# An antibody Fv against a plasmid maintenance system killer

## The starting interface

The starting design is an antibody Fv that sits across a helical face of a bacterial plasmid maintenance system killer protein. Nothing here is measured in a lab: the structures and the effect of every swap are computed predictions.

Target: MIKNIVGKITKDIAGKGTSKKFPKKLNDRAIFILMALSDVNDFKDLKKICEPPSLKIHKLKGSMKDYWSITIQKPWCIIFKYHRGDFIDVEIGDYHD

Starting Fv: VH: QVQLVQSGAEVKKPGSSVKVSCKASGGDFDGYSFSWVRQAPGQGLEWMGWIRLGYGKTNYAQKFQGRVIITADESSNTAYMELNSLKSEDTAVYYCAKLTFFINFDGKVRYTMILDIWGQGTMVTVSS VL: DIVLTQTPLSLPVSLGDQASISCRSSQSLVDSNGNTFLHWYLQKPGQSPKLLIYKASNRASGVPDRFSGSGSGTDFTLKISRVEAEDLGVYFCSQSYQNGTVTFGAGTKLELK

Predicted structure:
Amino acid sequence: MIKNIVGKITKDIAGKGTSKKFPKKLNDRAIFILMALSDVNDFKDLKKICEPPSLKIHKLKGSMKDYWSITIQKPWCIIFKYHRGDFIDVEIGDYHD
Amino acid sequence: QVQLVQSGAEVKKPGSSVKVSCKASGGDFDGYSFSWVRQAPGQGLEWMGWIRLGYGKTNYAQKFQGRVIITADESSNTAYMELNSLKSEDTAVYYCAKLTFFINFDGKVRYTMILDIWGQGTMVTVSS
Amino acid sequence: DIVLTQTPLSLPVSLGDQASISCRSSQSLVDSNGNTFLHWYLQKPGQSPKLLIYKASNRASGVPDRFSGSGSGTDFTLKISRVEAEDLGVYFCSQSYQNGTVTFGAGTKLELK
């Protein structure tokens, strides 16, 4: 279950379906991933959904080591923390910088 | 700009099946979801079902449950609608449409959808 | 199941008239944040339907400002301030609230007197 969402891009996509700081061509893919996070009951179901190479899921390193990332389309991804079926601090972001 | 192009008109006998295709092309848009809607001659719009790509989740209108099968080929951006056990009442124009979702977070995820890009329609005639 | 009831089913007009079309839902289409999940489509003669208004009051791209949508809860209205010939056709309201199912109203045919 998604516990909360973070950041203006994420809130705009969730509320308005679009954001000025996010490519419109990626809106549907971002929404698809957010809906997948809300639909799954555990993390292994999410990994099955992310088996296509275009939706790669991996754990982040360094200062972000508590976060996971799902690629929308480089450099754009959705990051989150995971705890016992819950997705926390879910955010659309640009990671290459 | 995304365009949806459907397969050609079909004439079918009662008791047979029909499979209509809908190919998304043009632009750089990746359509993840399709809906099918039909319209009998002189009648209104009747929703049949939708499919979400990625994990193939479908939802069918109760009227068509057990007779309709909606599938998709993600590699070709093509959706399919198969309607079985055809009757004369199934004579209609069959439309595919691209779904756009609006989601809201209010303690849980809620969503609604619009059909924002429509195919040209496929006439299916069921007659003896 | 959510039922959408459109009135009138036929609306004869002269060009330049105001037109008003109603859609009533059997259940509220508004969430706890005030978001509305009622949409309008126009099907011109011989054409596929096209999105006209989404989420009760938002005009789709390319839709003239003479079209306006309003309403909340169960009662929704589409208004055309000055009808033009290109506005003739059948107007459908639609919803997809909560269950992921889509329903359409029966349609309102806007036609010349």

Binder residues carry H: or L: for the heavy or light chain, and unprefixed residues are the target's. Numbering is sequential along each chain.

CDR-H3 supplies most of the hydrophobic contact. H:Phe101, H:Ile103 and H:Tyr111 gather around Met35, H:Phe105 reaches Ile2 and Ile5, and H:Val109 rests on Ser38. Salt bridges join H:Asp30 to Arg29, H:Lys98 to Asp28 and H:Arg52 to Asp39. The light chain contributes a hydrogen bond from L:Lys55 to the Gly15 backbone.

## CDR-H1 and the surrounding loops

The first candidate, H:G31F, is a large predicted improvement on the starting design. Glycine at this CDR-H1 position makes no steady contact, whereas phenylalanine lies against Arg29, Phe32 and Leu55. The ring probably fills a vacant patch lined by nonpolar side chains and the aliphatic stem of the arginine. H:Asp28 also settles against Arg29, and H:Phe101 against Ile31. The swap is kept.

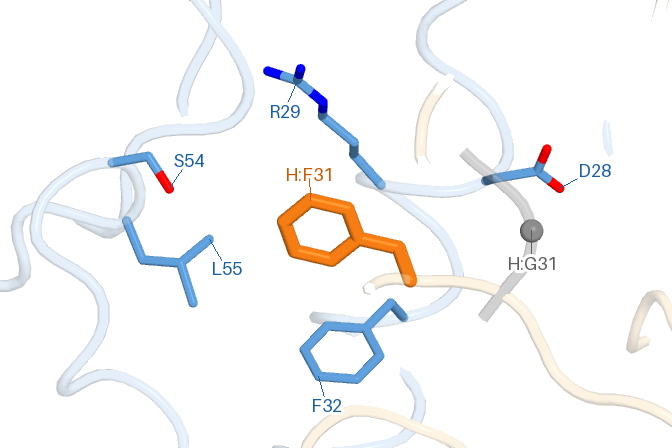
H:G31F among Asp28, Arg29, Phe32, Ser54 and Leu55, with the old residue gray, the new one orange and the target blue. Dashes in these pictures mark polar contacts in a single prediction; only those that persist from model to model count as bonds in the text.

Pairing H:Y55D with L:F37Y strengthens predicted binding further. In CDR-H2, the tyrosine touches Phe32 and Ile49 and hydrogen-bonds to Asp39, while the aspartate keeps only Phe32. The CDR-L1 position has no steady contact either way. H:Arg52 gains Phe32 and H:Phe31 gains Asp28, though H:Asp28 loses its packing on Arg29. These exchanges do not clearly explain the gain. Both swaps carry forward.

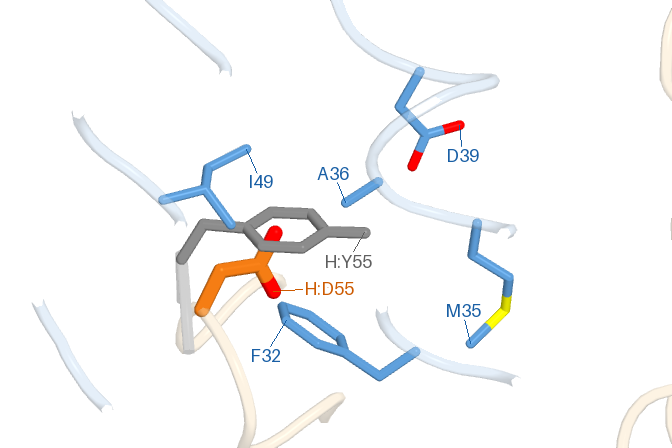
H:Y55D near Phe32, Met35, Asp39 and Ile49.

The candidate with H:D30L and H:M113P is predicted to outperform the best design so far. Neither position holds the target steadily before or after, H:Asp30 having already lost its initial salt bridge. In CDR-H3, H:Phe102 gains Gly15, and H:Arg110 replaces H:Val109 at Ser38, adding a hydrogen bond to its backbone. Proline may help shape that loop, but the two effects cannot be separated. Both swaps stay.

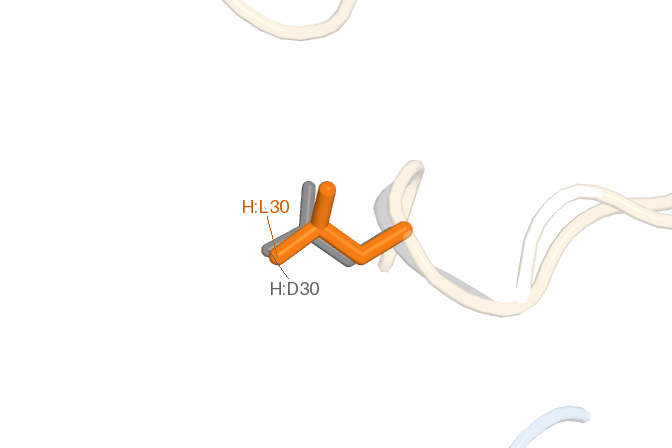
H:D30L, with no target residue near enough to draw.

## CDR-H3 along the helix

With H:L99I, H:Y111L and L:Y54F, modelled binding is weaker than in the best design so far. H:Tyr111 spans Met35, Ser38 and Asp39 and hydrogen-bonds to the last; leucine retains only Met35. Position H:99 still just brushes Asp28, and the framework residue L:Phe54 moves onto Lys16. H:Arg110 also lets go of Ser38. Losing the tyrosine's reach and hydroxyl is the likeliest cost, and the set is dropped.

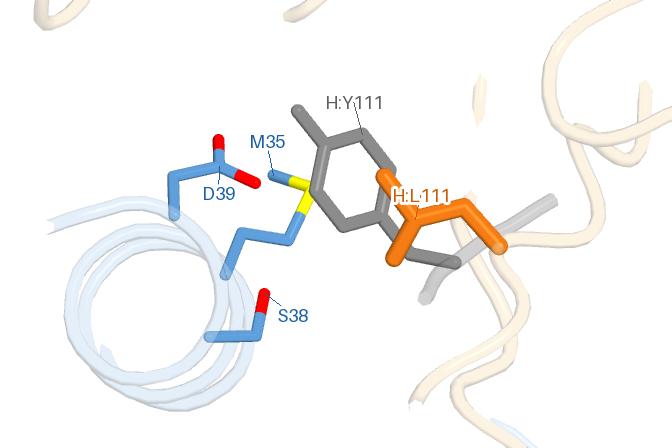
H:Y111L beside Met35, Ser38 and Asp39.

Combining H:L99W, H:T100R and H:G107P brings a large predicted regression. The original CDR-H3 residues only graze the target, at Asp28, at Gly17 and Ile31, and at Met1, respectively. The candidate cannot be placed reliably, so its contacts are unknown. Two bulky side chains and a backbone-restricting proline could each disturb the loop.

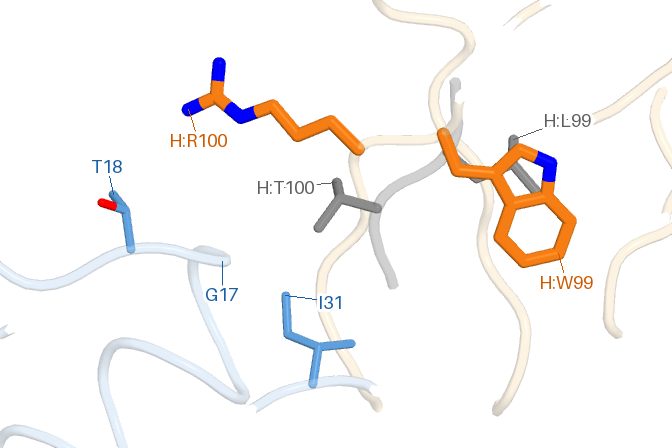
H:T100R and H:L99W near Gly17, Thr18 and Ile31.

## Around Asp28 and Phe32

H:Y32D with H:G54S weakens predicted binding sharply. H:Tyr32 in CDR-H1 rests on Asp28, and H:Gly54 in CDR-H2 lies just within reach of Phe32. No trustworthy pose emerges after the swaps. An aspartate beside Asp28 would bring like charges together, though the serine may also contribute.

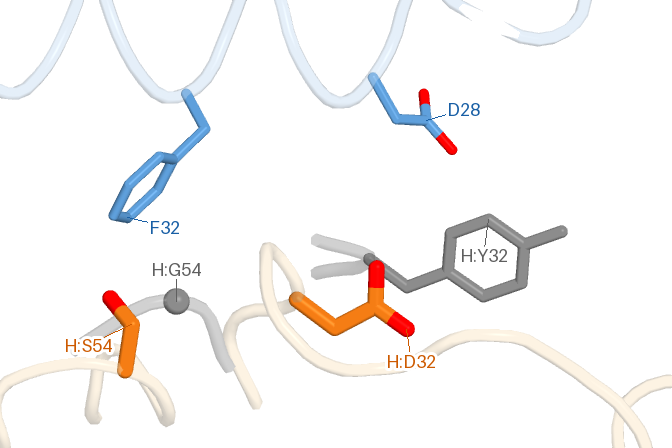
H:G54S and H:Y32D with Asp28 and Phe32.

The pair H:Y32H and H:K98Q falls far short of the best design so far in the prediction. Histidine stays against Asp28 and even adds a hydrogen bond, but glutamine hardly reaches that residue, so the H:Lys98 salt bridge disappears. A neutral hydrogen bond may be poor compensation for the charge pair. The contacts around Ser38 rearrange as well.

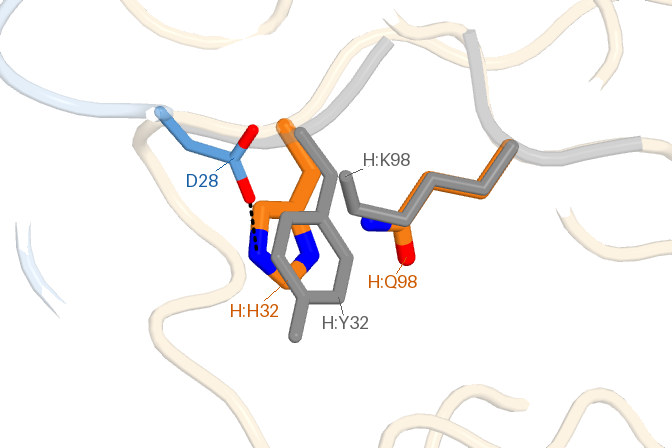
H:Y32H and H:K98Q beside Asp28.

In the candidate carrying H:Y32G and H:I103E, computed binding is much weaker. Glycine removes the ring that covers Asp28. H:Ile103 in CDR-H3 nestles among Ala14, Leu34 and Met35, with a backbone hydrogen bond to Ala14. The new pose is too uncertain to read, but a carboxylate in that nonpolar site would probably be costly to bury.

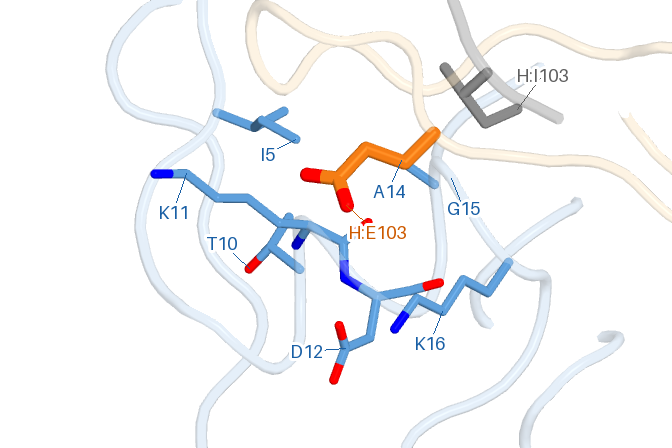
H:I103E laid onto the earlier pose, near Ile5, Lys11, Asp12, Ala14, Gly15 and Lys16.

H:Y32P, H:D55E and H:Y111L together are a steep predicted step down. They alter the residues that meet Asp28, Phe32 and the stretch from Met35 to Asp39, and leave no dependable pose. Every candidate that replaces H:Tyr32 fares badly, which suggests its ring matters, although each also carries another swap.

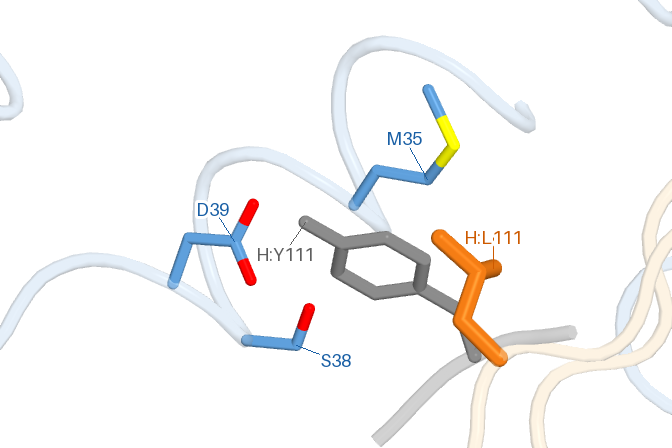
H:Y111L with Met35, Ser38 and Asp39.

Introducing H:F31Y with H:R52S greatly reduces predicted binding. Tyrosine keeps the phenylalanine's contacts with Asp28, Arg29, Phe32 and Leu55. Serine, however, only skims Phe32, where the CDR-H2 arginine lies along Phe32 and Met35 and pairs with Asp39. Losing both that packing and the salt bridge is the more visible cause, though the added hydroxyl cannot be cleared.

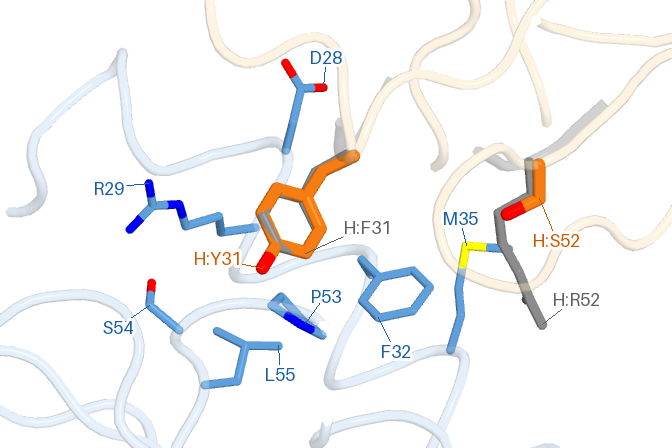
H:F31Y and H:R52S among Asp28, Arg29, Phe32, Met35, Pro53 and Leu55.

## Near Gly15, Met35 and Asp39

The set H:F102Y and H:Y111F is predicted to trail the best design so far by a wide margin. At H:102 the ring's contacts slide from Gly15 and Lys16 to Lys16 and Gly17. H:Phe111 keeps Met35 and Ser38 but, lacking a hydroxyl, loses Asp39. H:Ile103 also leaves Met35 and H:Arg110 leaves Ser38, so these small chemical changes seem to unsettle much of CDR-H3.

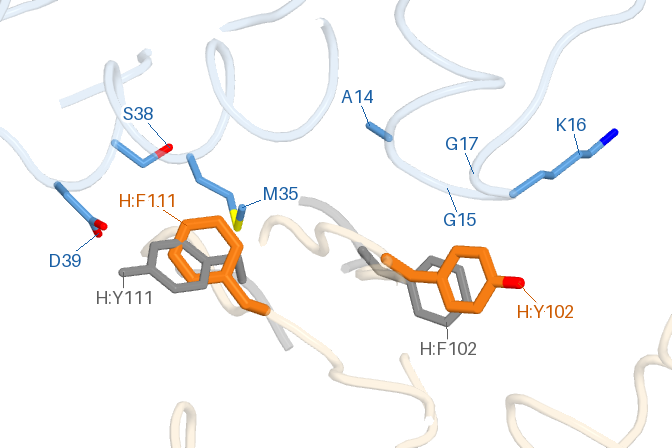
H:F102Y and H:Y111F with Gly15, Lys16, Gly17, Met35, Ser38 and Asp39.

With H:G54S, H:Y111W and L:K55H, expected binding is far weaker. Tryptophan still touches Met35 and hydrogen-bonds to Asp39, but no longer packs against Ser38 or Asp39. Serine moves onto Phe32 as H:Asp55 leaves it, and histidine in CDR-L2 gives up the hydrogen bond to Gly15. No one swap can be blamed, but retaining a hydrogen bond from H:111 is not enough here.

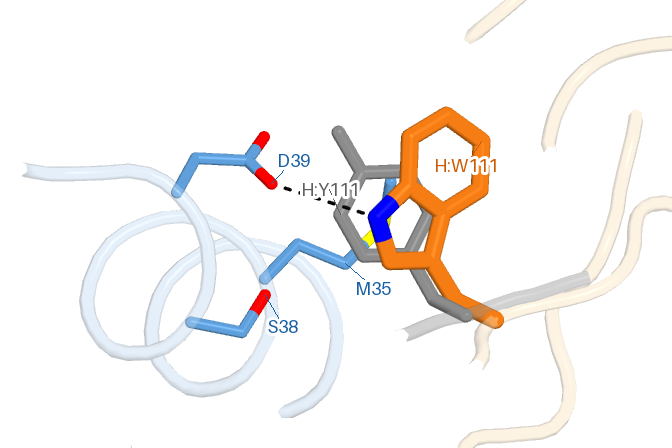
H:Y111W against Met35, Ser38 and Asp39.

H:L53A, H:T100I and H:T112R make a predicted improvement on the best design so far. Positions H:53 in CDR-H2 and H:112 in CDR-H3 remain without steady contacts, and isoleucine grazes Gly17 and Ile31 just as threonine does. H:Tyr111 gains a hydrogen bond to the Met35 backbone. Meanwhile H:Asp55 loses Phe32, H:Ile103 loses its packing on Ala14, and H:Lys57 loses a salt bridge to Asp39. The contacts leave the gain unexplained. All three swaps carry forward.

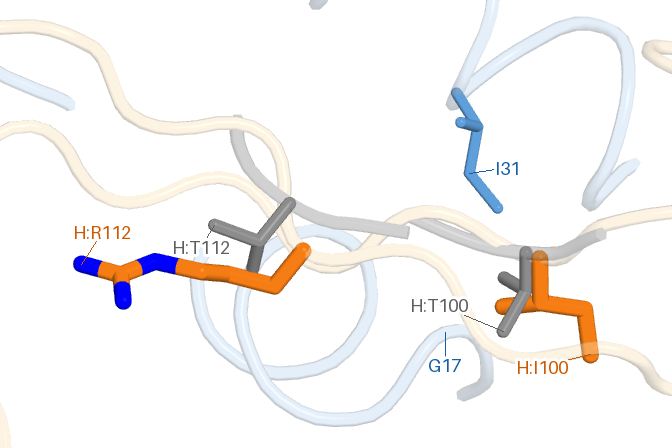
H:T100I and H:T112R, with Gly17 and Ile31.

## The charged and polar contacts

Adding H:D28E and H:F31Y weakens predicted binding markedly. In CDR-H1, H:Asp28 now both packs against Arg29 and forms a salt bridge with it; the longer glutamate keeps only the bridge. Tyrosine again matches the phenylalanine's contacts, which now include Pro53, while H:Asp55 loses Ile49. Such modest changes hardly explain the size of the drop. Both candidates with H:Tyr31 do poorly, hinting that its hydroxyl is unwelcome.

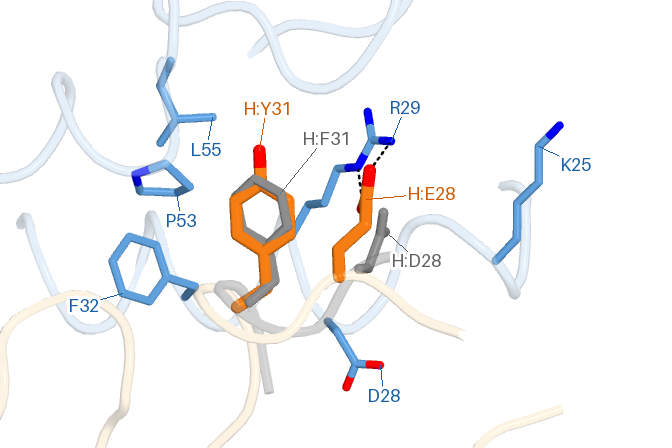
H:F31Y and H:D28E near Lys25, Asp28, Arg29, Phe32, Pro53 and Leu55.

The combination of H:R52E and H:G54N is predicted to do far worse than the best design so far. Glutamate gives up the arginine's packing on Phe32 and Met35 and puts a negative charge near Asp39, presumably turning attraction into repulsion. Asparagine rests on Phe32, which glycine only brushes, but contacts with Arg29, Pro53 and Ile49 are lost elsewhere. As with serine at H:52, the arginine appears hard to replace.

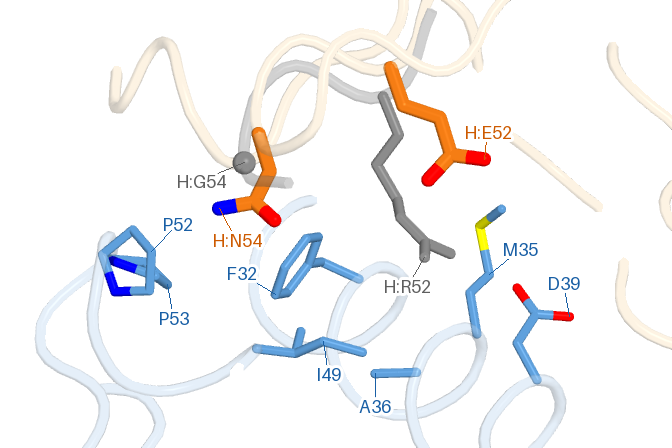
H:R52E and H:G54N near Phe32, Met35, Asp39, Ile49, Pro52 and Pro53.

With H:D28N alone, modelled binding is much weaker. Asparagine is about the size of aspartate but uncharged, and it keeps neither the salt bridge nor the packing with Arg29. The pose shifts, H:Leu30 and H:Phe31 leave Pro53, and H:Asp55 leaves Ile49. This isolated swap suggests that the charge anchors CDR-H1, while the glutamate candidate hints that length may matter too.

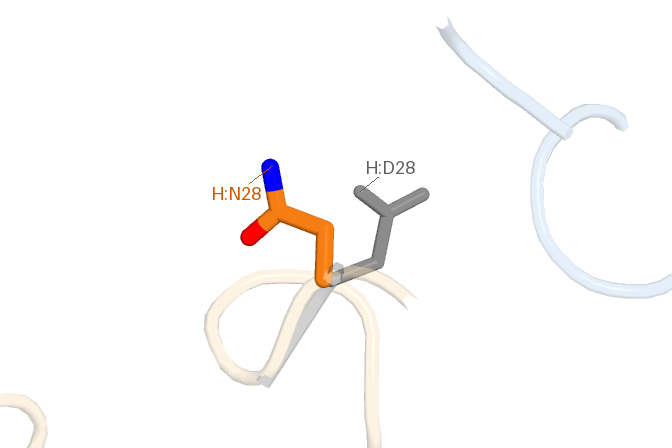
H:D28N with the old binder laid onto the new pose and no target residue near enough to draw.

L:K55L brings essentially no predicted change from the best design so far. The lysine's hydrogen bond to the Gly15 backbone gives way to a glancing leucine contact with Gly15 and Lys16, and H:Phe102 picks up Gly17. That bond seems dispensable, perhaps because water competes for it. The swap is not kept.

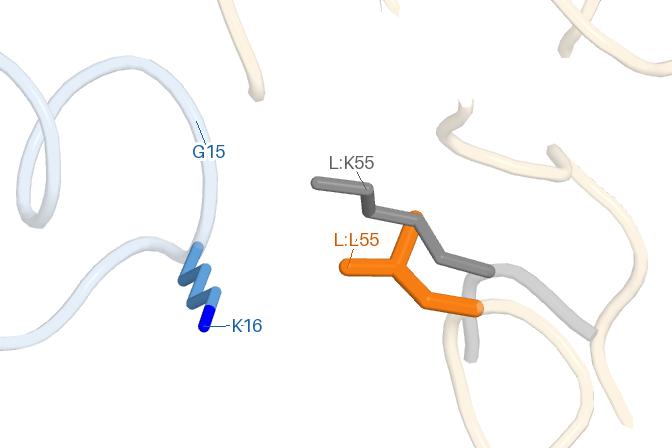
L:K55L beside Gly15 and Lys16.

## The whole interface

The best design overall carries H:D30L, H:G31F, H:L53A, H:Y55D, H:T100I, H:T112R, H:M113P and L:F37Y. Its interface is modelled with confidence, and its predicted binding is far better than that of the starting design.

Final Fv: VH: QVQLVQSGAEVKKPGSSVKVSCKASGGDFLFYSFSWVRQAPGQGLEWMGWIRAGDGKTNYAQKFQGRVIITADESSNTAYMELNSLKSEDTAVYYCAKLIFFINFDGKVRYRPILDIWGQGTMVTVSS VL: DIVLTQTPLSLPVSLGDQASISCRSSQSLVDSNGNTYLHWYLQKPGQSPKLLIYKASNRASGVPDRFSGSGSGTDFTLKISRVEAEDLGVYFCSQSYQNGTVTFGAGTKLELK

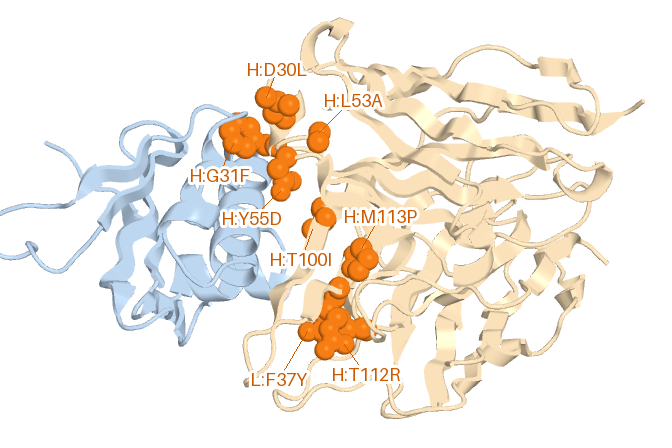
The final complex, with the target pale blue, the binder pale orange and side chains that differ from the start as orange spheres.

The predictions favor a binder that covers the nonpolar face around Phe32 and Met35 and meets the flanking charges with opposite ones. The clearest evidence, from single swaps, supports phenylalanine at H:31 against Arg29, Phe32, Pro53 and Leu55, and aspartate at H:28 paired with Arg29.

Candidates with several swaps give less direct support to the rest. They favor arginine at H:52 for Asp39, and lysine at H:98 with tyrosine at H:32 for Asp28. In CDR-H3 they favor hydrophobic isoleucine at H:103 against Leu34 and Met35, phenylalanine at H:102 against Gly15 and Lys16, and tyrosine at H:111, which combines packing on Met35 with a hydrogen bond to Asp39. H:Phe101 and H:Phe105 add nonpolar contact but are never varied, and L:55 tolerates leucine.

The predictions argue against neutralizing the heavy chain's salt bridges at H:28, H:52 and H:98, putting acids at H:32, H:52 or H:103, and enlarging H:Gly54. Even conservative exchanges of tyrosine and phenylalanine at H:31, H:102 and H:111 appear only in candidates with much weaker predicted binding.